# Nanobody mutations against a DUF1330 domain-containing protein

The target is a DUF1330 domain-containing protein from a Chloroflexota bacterium.

Target sequence: MRASSDSSLISIPPCHHYRRTEPVCALEVELSAYLIVIDTEVSGPDVLSDFAERMTAATLEYGGKYLVRGGDIDVLGGDVSPQRVTVVEFGDADQARALLKSDVFAELSKVRNTAARGNTMIVEGV

Starting nanobody binder, numbered sequentially along the chain: EVQLVESGGGQVETGGSLRLSCQASGSISSILVMAWFRQRPGKEREFVATIDRRGTSTTYGSSVKGRFTISRDNAKSTVYLQMNSLKPEDTAVYYCYADMGREVSWGQGTQVTVSS

Computed backbone of the complex, before any changes:
């Protein structure tokens, strides 16, 4: 007797990985992570140009991929008035945290803070 | 728009050396960072090295640090990758990369094959 796809005969390996409410099984589960920078004030454009050059190099070194870099913003509501938004995708949150803990990032944050104000965060994706 | 043309790839024995070149043209004054990436067989494209506009700051991927050197000649709008002490695991397509902030450009790639 060939058991046709009877559910009582199906062997399902245990699933150790979940994304929202659905299991993600088999291969390695790597949730992308996003570094999001929202600049609400930009006061030193020359300083930010030097920052951009150095920050780009560091971001690439740590595996970051730029998805948003100062594109046009259409504010649809709320109290935030951003002048510039940057979004960088990393393969996982550990890569993003490695950049944020680096000496180069600490130095570049000091430079950025002389010429811009805003919020910086890491957010996991789906 | 920036166009990138790589050259210098080829076949070399383990322990050998190659020098890759990447010539940039177009709106090159807008380039923030030049870089080399590579894609090894069956792997995703990975970072190799960067160089800033002035040629004074460089970074390297951990697997190539100490063996590869990135440099540039601004008069020729060319970035180089000197690859020494080559290993079979360095076999890959090497891509030149230019980052202009809101956009990026990739070269077509040049094959490097390291035989044992």
């Amino acid at each position: 007797m060939r058991a046709s796809s009877d559910s009582s005969l199906i062997s399902i390996p245990p699933c150790h990985h979940y994304r929202r409410t659905e299991p993600v099984c088999a291969l390695e589960v790597e949730l992308s992570a996003y570094l999001i920078v929202i600049d609400t004030e930009v006061s030193g454009p020359d300083v930010l140009s030097d920052f951009a050059e150095r920050m780009t190099a560091a971001t690439l070194e740590y595996g970051g991929k730029y998805l948003v870099r100062g594109g046009d913003i259409d504010v649809l509501g709320g109290d935030v008035s951003p002048q510039r938004v940057t979004v960088v995708e990393f393969g996982d949150a550990d890569q993003a945290r490695a950049l944020l803990k680096s000496d180069v990032f600490a130095e570049l944050s000091k430079v950025r803070n002389t010429a811009a104000r805003g919020n910086t965060m890491i957010v996991e994706g789906v | 728009e920036v166009q990138l043309v790589e050259s210098g790839g080829g076949q070399v024995e383990t322990g050998g050396s190659l020098r890759l070149s990447c010539q940039a043209s177009g709106s090159i004054s807008s380039i923030l960072v030049m870089a080399w990436f590579r894609q090894r067989p069956g792997k995703e494209r990975e970072f190799v090295a960067t160089i800033d506009r002035r040629g004074t700051s460089t970074t390297y991927g951990s697997s190539v640090k100490g063996r590869f050197t990135i440099s540039r000649d601004n008069a020729k709008s060319t970035v180089y990758l000197q690859m020494n002490s080559l290993k079979p695991e360095d076999t890959a397509v090497y891509y030149c990369y230019a980052d202009m902030g809101r956009e990026v450009s990739w070269g077509q790639g040049t094959q490097v094959t390291v035989s044992s």

Every structure and binding outcome here comes from computation rather than experiment.

## Val33 to Thr and Tyr97 to Val

Should the binder with Val33 to Thr and Tyr97 to Val bind worse than the starting design? Yes, it is predicted to bind far worse.

At the start, Val33 in CDR1 rests against target Glu53 and Thr56, while Tyr97 in CDR3 lies against target Leu60. The double mutant has no reliable pose. Added polarity at one position or lost bulk at the other could spoil the packing, but the trial cannot separate the two.

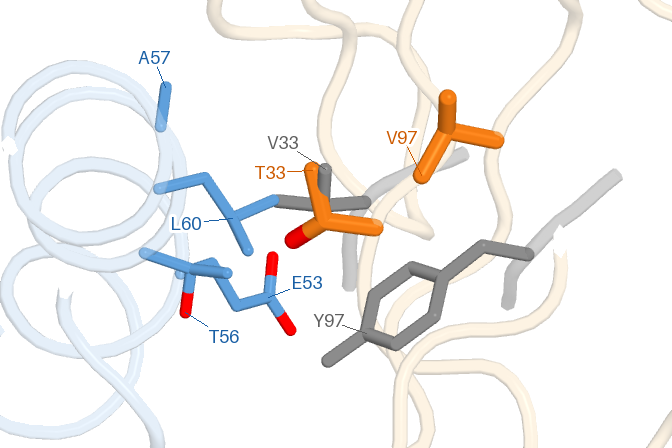
Val33 to Thr and Tyr97 to Val, with old side chains gray, new ones orange, and target Glu53, Thr56, Ala57 and Leu60 blue. The close-ups each come from a single predicted structure, whose polar contacts are dashed; a bond that most other predictions lack is treated as absent in the text.

## Thr50 to Asn

What is the binding verdict on Thr50 to Asn? Unfavorable: much weaker binding is predicted.

Thr50 in CDR2 sits against target Ala57, on a helix. With Asn there, the binder cannot be placed with confidence. Threonine's methyl group may suit this small nonpolar surface better than a polar amide does.

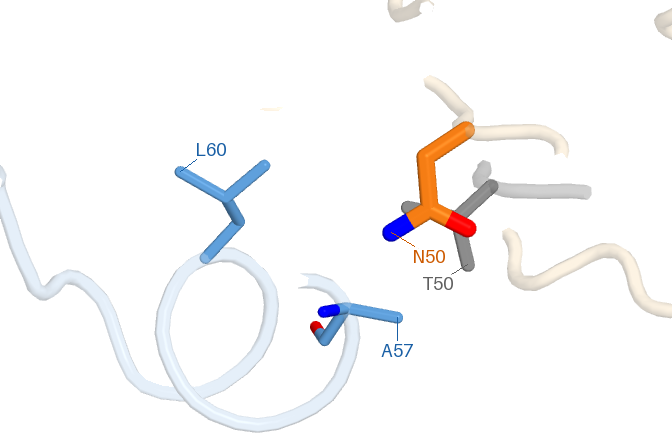
Thr50 to Asn beside target Ala57 and Leu60.

## Arg102 to Asn

Would you expect Arg102 to Asn to destabilize the complex? Yes, the complex is expected to be much less stable.

Arg102 in CDR3 hydrogen-bonds to the backbone of target Gly70, in a loop. The shorter Asn may fail to reach that loop, though the mutant's pose is too uncertain to show this.

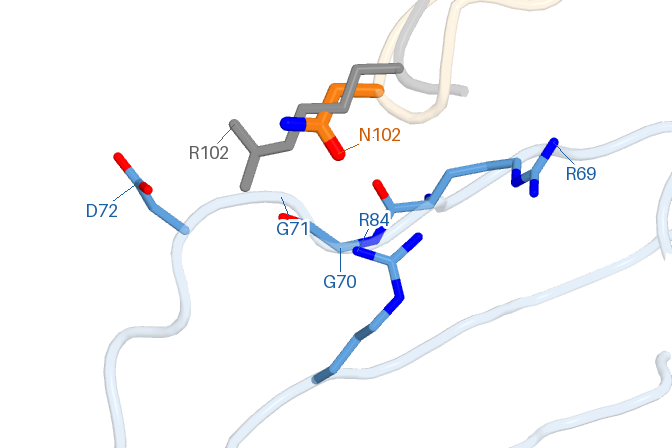
Arg102 to Asn near target Arg69, Gly70 and Gly71.

## Arg53 to Ser

Is the Arg53 to Ser variant worse at binding than the running best? No, it is predicted to be better, and it becomes the running best.

Arg53 in CDR2 meets target Glu53 through packing, a salt bridge and a backbone hydrogen bond. Ser simply hydrogen-bonds to the same glutamate. A small hydroxyl side chain may satisfy it without the cost of holding a long, flexible arginine in place.

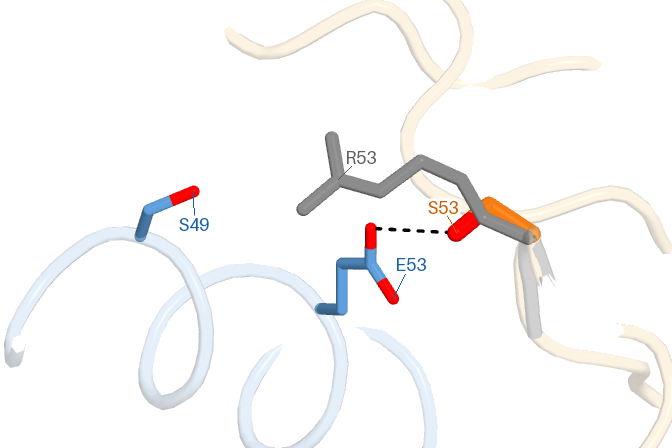
Arg53 to Ser with target Ser49 and Glu53.

## Leu32 to Glu

After Leu32 to Glu, how well does this binder bind? Less well than before, according to the prediction.

Leu32 in CDR1 leans on target Glu53, and the new Glu does too. The contact survives, but it now brings two acidic residues together and gives up a hydrophobic side chain. Either effect could account for the decline.

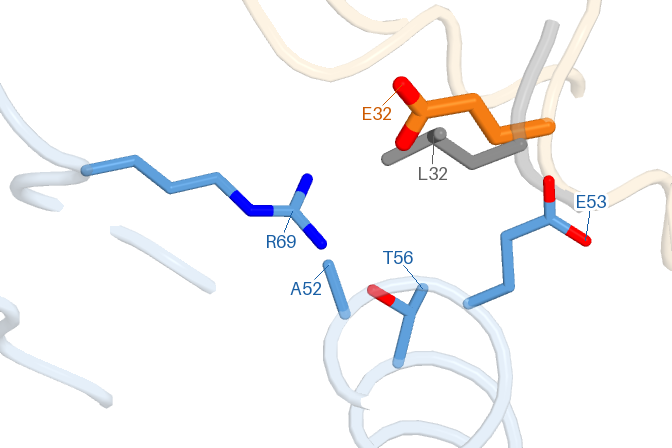
Leu32 to Glu among target Ala52, Glu53, Thr56 and Arg69.

## Asp52 to Asn

Would Asp52 to Asn disrupt binding? No, it enhances predicted binding, and Asn52 joins Ser53 in the running best.

Asp52 in CDR2 holds a negative charge close to target Glu53. Asn is similar in size but neutral, and only grazes that residue, so the benefit probably comes from relieving repulsion. Binder Leu32 also gains a contact with target Ala52.

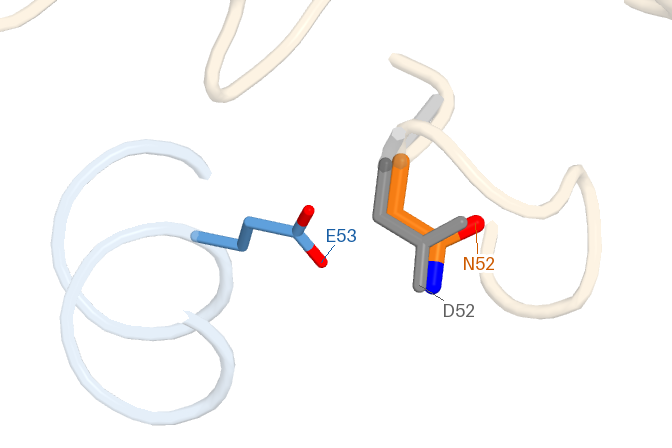
Asp52 to Asn next to target Glu53.

## Ser53 to Tyr

Should the Ser53 to Tyr variant bind worse than the running best? Yes, it is computed to bind worse.

Ser53 hydrogen-bonds to target Glu53, whereas Tyr hardly contacts it. Binder Arg54 picks up a salt bridge with target Asp50, but this apparently does not make up for losing the compact hydrogen-bond partner.

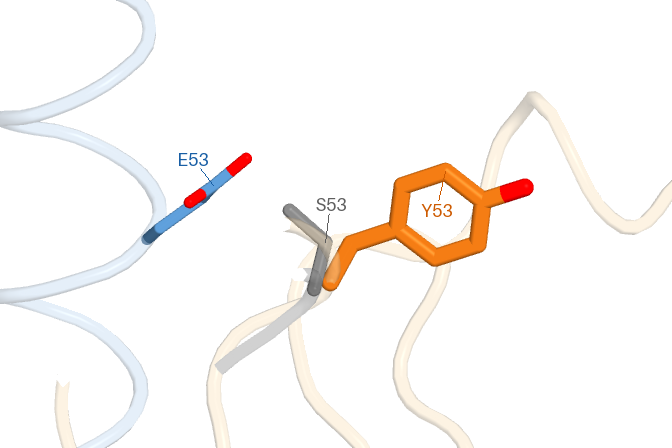
Ser53 to Tyr with target Glu53.

## Ser53 to Arg

What is the binding verdict on Ser53 to Arg? Unfavorable: modelled binding is far weaker.

This restores the original residue, now beside binder Asn52. Serine's hydrogen bond to target Glu53 is lost, and Arg only brushes the glutamate without recovering its earlier salt bridge. The same side chain can evidently make different contacts once a neighbor changes.

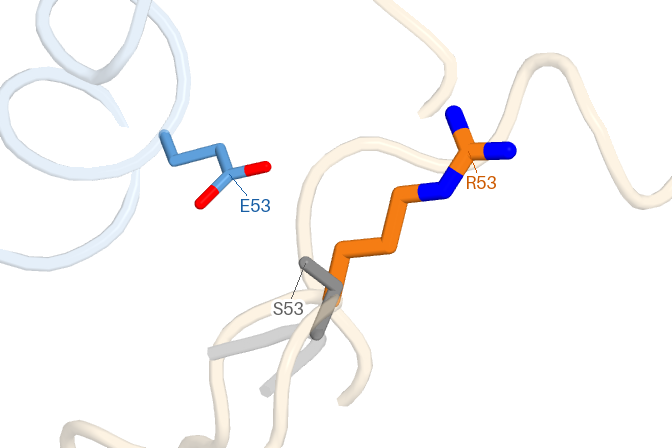
Ser53 to Arg beside target Glu53.

## Leu32 to Thr

Would you expect Leu32 to Thr to destabilize the complex? Yes, the prediction is a less stable complex.

In the running best, Leu32 lies against target Ala52. Thr contacts target Glu53 instead, and binder Arg54 gains a salt bridge with target Asp50. The hydrophobic contact with alanine seems to be worth more than what replaces it.

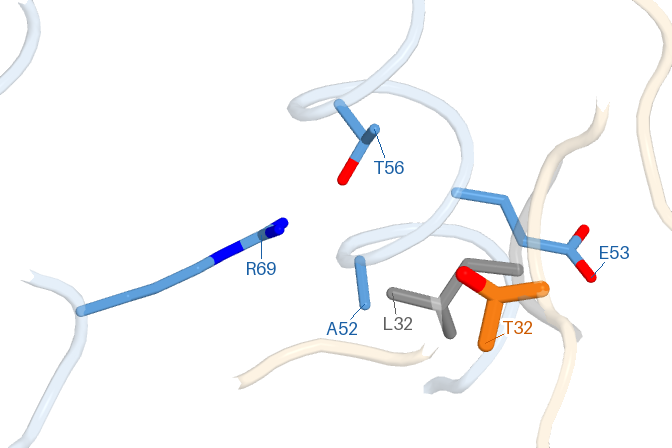
Leu32 to Thr near target Ala52, Glu53, Thr56 and Arg69.

## Leu32 to His and Arg102 to His

Is the variant with Leu32 to His and Arg102 to His worse at binding than the running best? Yes, it is predicted to be far worse.

Beforehand, Leu32 touches target Ala52 and Arg102 rests on target Gly70. Afterward, no dependable pose emerges. Histidine is more polar than leucine and shorter than arginine, so either mutation, or both, could be responsible.

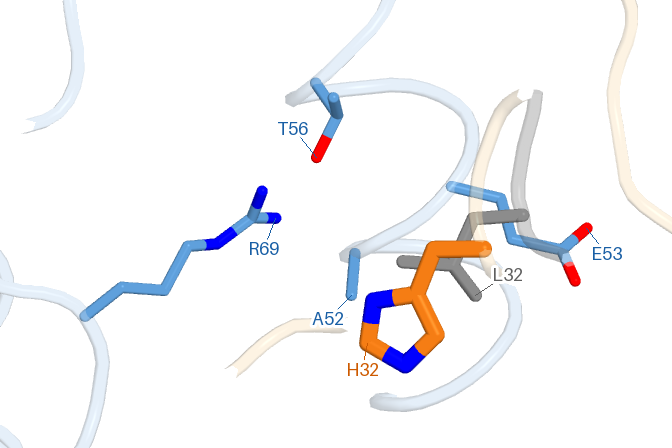
Leu32 to His with target Ala52, Glu53, Thr56 and Arg69.

## Ser53 to Lys and Gly101 to Arg

After Ser53 to Lys and Gly101 to Arg, how well does this binder bind? It is expected to bind far less well.

Lys53 trades serine's hydrogen bond for packing and a salt bridge with target Glu53. In CDR3, Arg101 keeps glycine's backbone hydrogen bond to target Arg69 but brings positive charge near target Arg84. That repulsion and the long side chain at binder position 53 are both plausible causes.

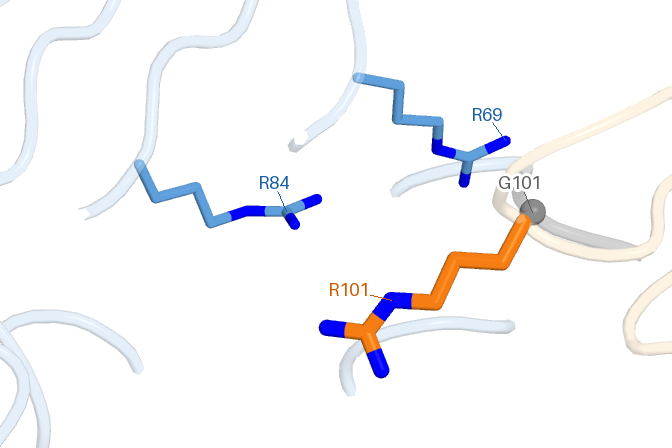
Gly101 to Arg near target Arg69 and Arg84.

## Leu32 to Tyr and Asp99 to Glu

Would Leu32 to Tyr with Asp99 to Glu disrupt binding? Yes, predicted binding is severely disrupted.

Leu32 contacts target Ala52, while Asp99 in CDR3 sits against target Thr56 and forms a salt bridge with target Arg69. The mutant's placement is uncertain. Both replacements are larger and might crowd the site, even though Glu keeps the charge, but neither can be singled out.

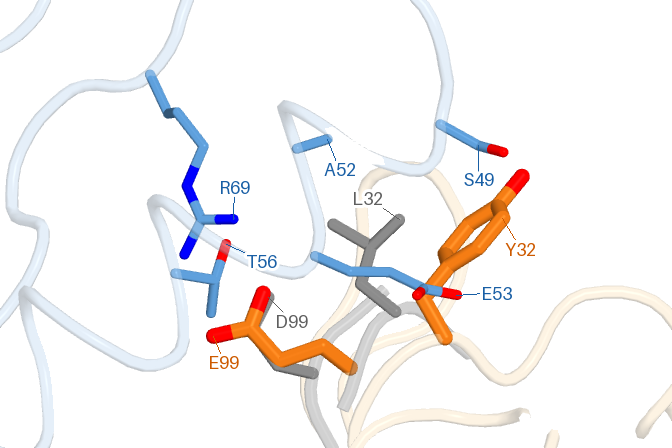
Leu32 to Tyr and Asp99 to Glu, laid onto the earlier design's pose, with target Ala52, Glu53, Thr56 and Arg69.

## Ser53 to Tyr and Arg102 to Gln

Should the variant with Ser53 to Tyr and Arg102 to Gln bind worse than the running best? Yes, far worse in the prediction.

Tyr53 again gives up the hydrogen bond to target Glu53. Where Arg102 rests on target Gly70, Gln hydrogen-bonds to the backbone of target Arg69 and Gly70. The drop is larger than with Tyr53 alone, which suggests that Gln adds a cost its contacts do not explain.

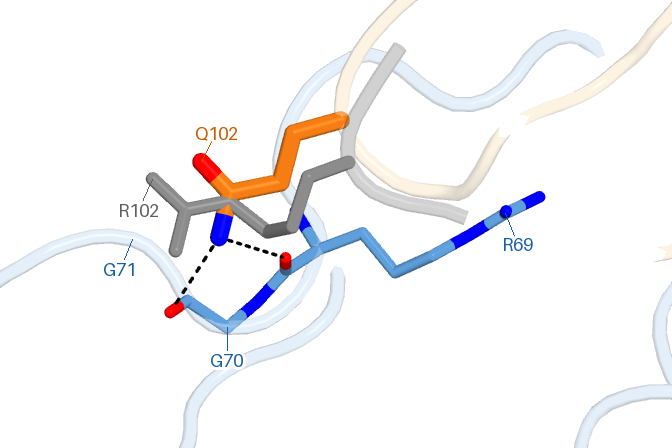
Arg102 to Gln alongside target Arg69, Gly70 and Gly71.

## Ser57 to Arg

What is the binding verdict on Ser57 to Arg? Favorable: stronger binding is predicted, and Arg57 is carried forward with Asn52 and Ser53.

Ser57 in CDR2 has no consistent contact with the target. Arg forms salt bridges with target Asp50 and Glu53 and lies against target Arg54. Reaching these acidic helix residues appears to outweigh the closeness of another positive charge, and no existing contact at this position is sacrificed.

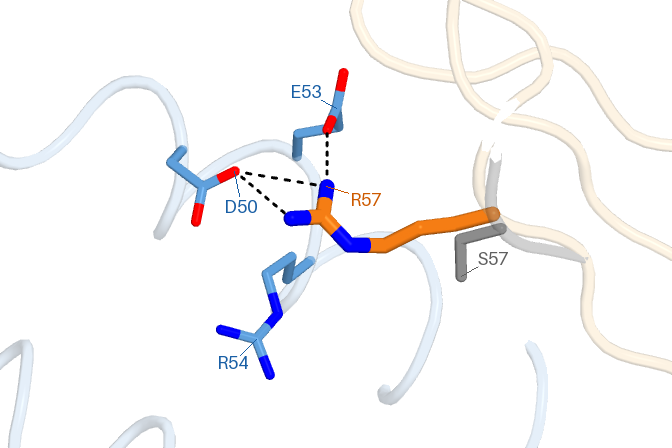
Ser57 to Arg with target Asp50, Glu53 and Arg54.

## Asp99 to Ser

Would you expect Asp99 to Ser to destabilize the complex? Yes, a large loss of stability is predicted.

Asp99 touches target Thr56 and pairs with the charge of target Arg69. Neutral Ser cannot form that salt bridge, and the mutant finds no convincing pose. Because this mutation comes alone, it points to the aspartate as an anchor of the interface.

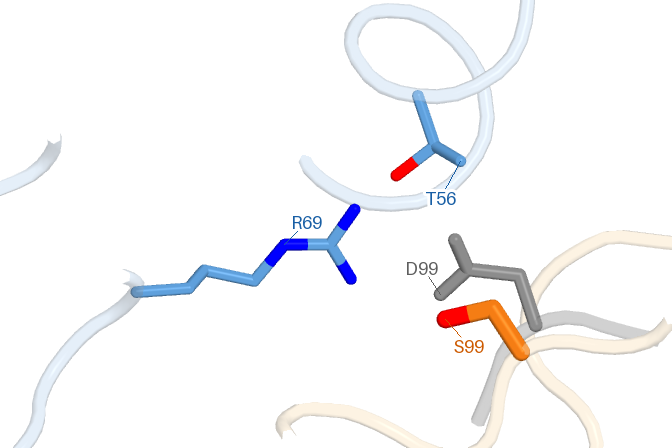
Asp99 to Ser, laid onto the earlier design's pose, with target Thr56 and Arg69.

## Leu32 to Gln

Is the Leu32 to Gln variant worse at binding than the running best? Yes, its computed binding is worse.

Gln keeps leucine's contact with target Ala52 and adds one with target Glu53, so lost contact is not the explanation. Like Glu and Thr before it, Gln is more polar than Leu, which suggests that this position prefers a hydrophobic side chain.

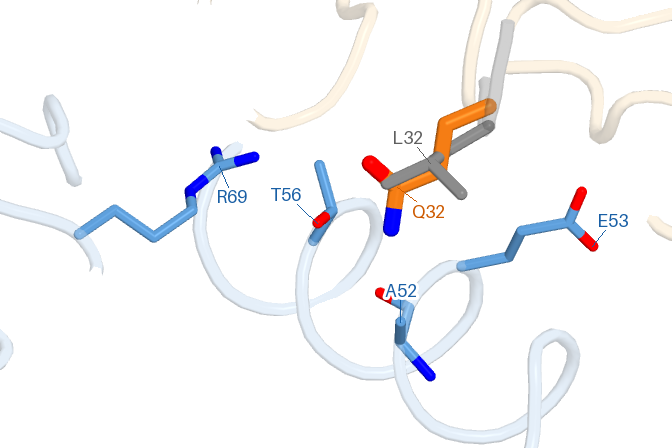
Leu32 to Gln beside target Ala52, Glu53, Thr56 and Arg69.

## Gly101 to Trp and Glu103 to Leu

After Gly101 to Trp and Glu103 to Leu, how well does this binder bind? It is predicted to bind better, and both mutations enter the running best.

Trp101 retains the backbone hydrogen bond to target Arg69 and adds packing against target Val47, Ala52 and Arg69. Binder position 103, also in CDR3, makes no lasting contact as Glu or Leu. Elsewhere, binder Arg57 loses its salt bridge with target Glu53. The broad indole ring offers a plausible explanation for the gain, but neither mutation is tested alone.

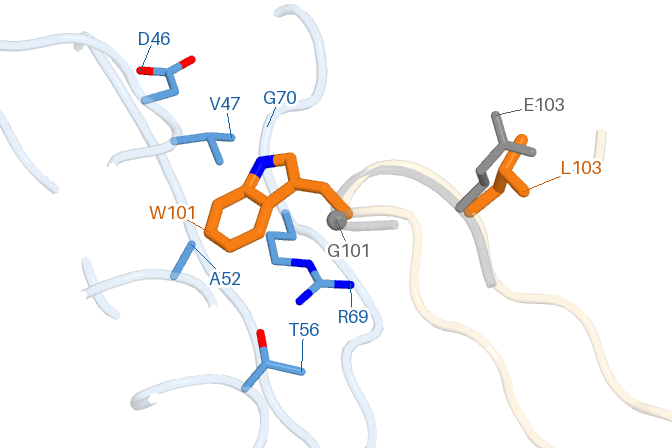
Gly101 to Trp and Glu103 to Leu with target Val47, Ala52, Arg69 and nearby residues.

## Leu32 to Val

Would Leu32 to Val disrupt binding? No, predicted binding is about the same, and the running best keeps Leu32.

Leu32 now contacts both target Ala52 and Glu53, and so does Val. A smaller aliphatic side chain seems to serve equally well, supporting the idea that nonpolar character matters more here than exact length.

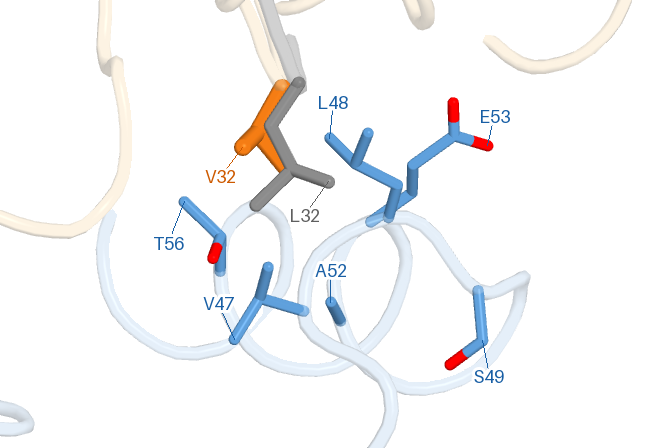
Leu32 to Val among target Val47, Ala52, Glu53 and Thr56.

## The final design and the target's preferences

The overall best design carries Asp52 to Asn, Arg53 to Ser, Ser57 to Arg, Gly101 to Trp and Glu103 to Leu. It is predicted to bind far better than the start, with a confidently modelled interface.

Final sequence: EVQLVESGGGQVETGGSLRLSCQASGSISSILVMAWFRQRPGKEREFVATINSRGTRTTYGSSVKGRFTISRDNAKSTVYLQMNSLKPEDTAVYYCYADMWRLVSWGQGTQVTVSS

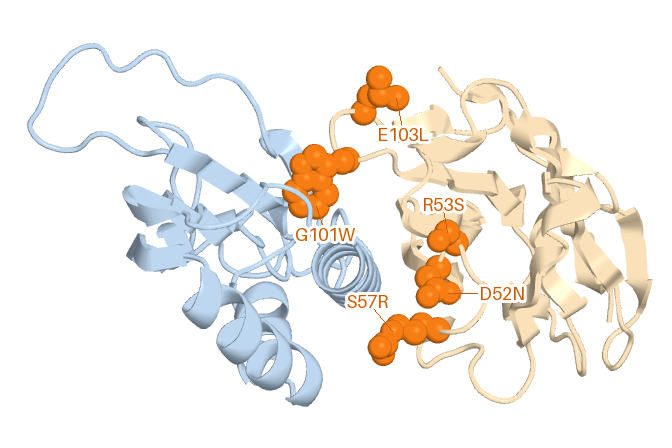
The whole final complex, with the target pale blue, the binder pale orange and the side chains that differ from the start as orange spheres.

Along the target's helical surface, the predictions favor nonpolar packing. Binder Phe37, Phe47, Thr50 and Tyr97 gather around target Leu60, with Thr50 also meeting target Ala57, although the two framework phenylalanines are never varied. Binder Val33 rests on target Glu53, and binder position 32 does best with Leu or Val against target Ala52 and Glu53.

Around the target's acidic Asp50 and Glu53, the predictions favor small, neutral hydrogen-bond partners at binder positions 52 and 53, with a long, positive Arg reaching in from position 57. At the target's Arg69 and Gly70 loop, they favor binder Asp99 for its salt bridge and Arg102 for its backbone contacts. Binder Trp101, favored in combination with Leu103, extends the packing to target Val47.

The predictions argue against polar replacements at binder position 32, Asn at 50, a negative charge at 52, large side chains at 53, and giving up Asp99 or Arg102. Thr33, Val97 and Arg101 in the binder also deserve caution, though each appears only in a double mutant. A new salt bridge is not enough by itself: the predictions favor one that leaves the existing packing and hydrogen bonds in place.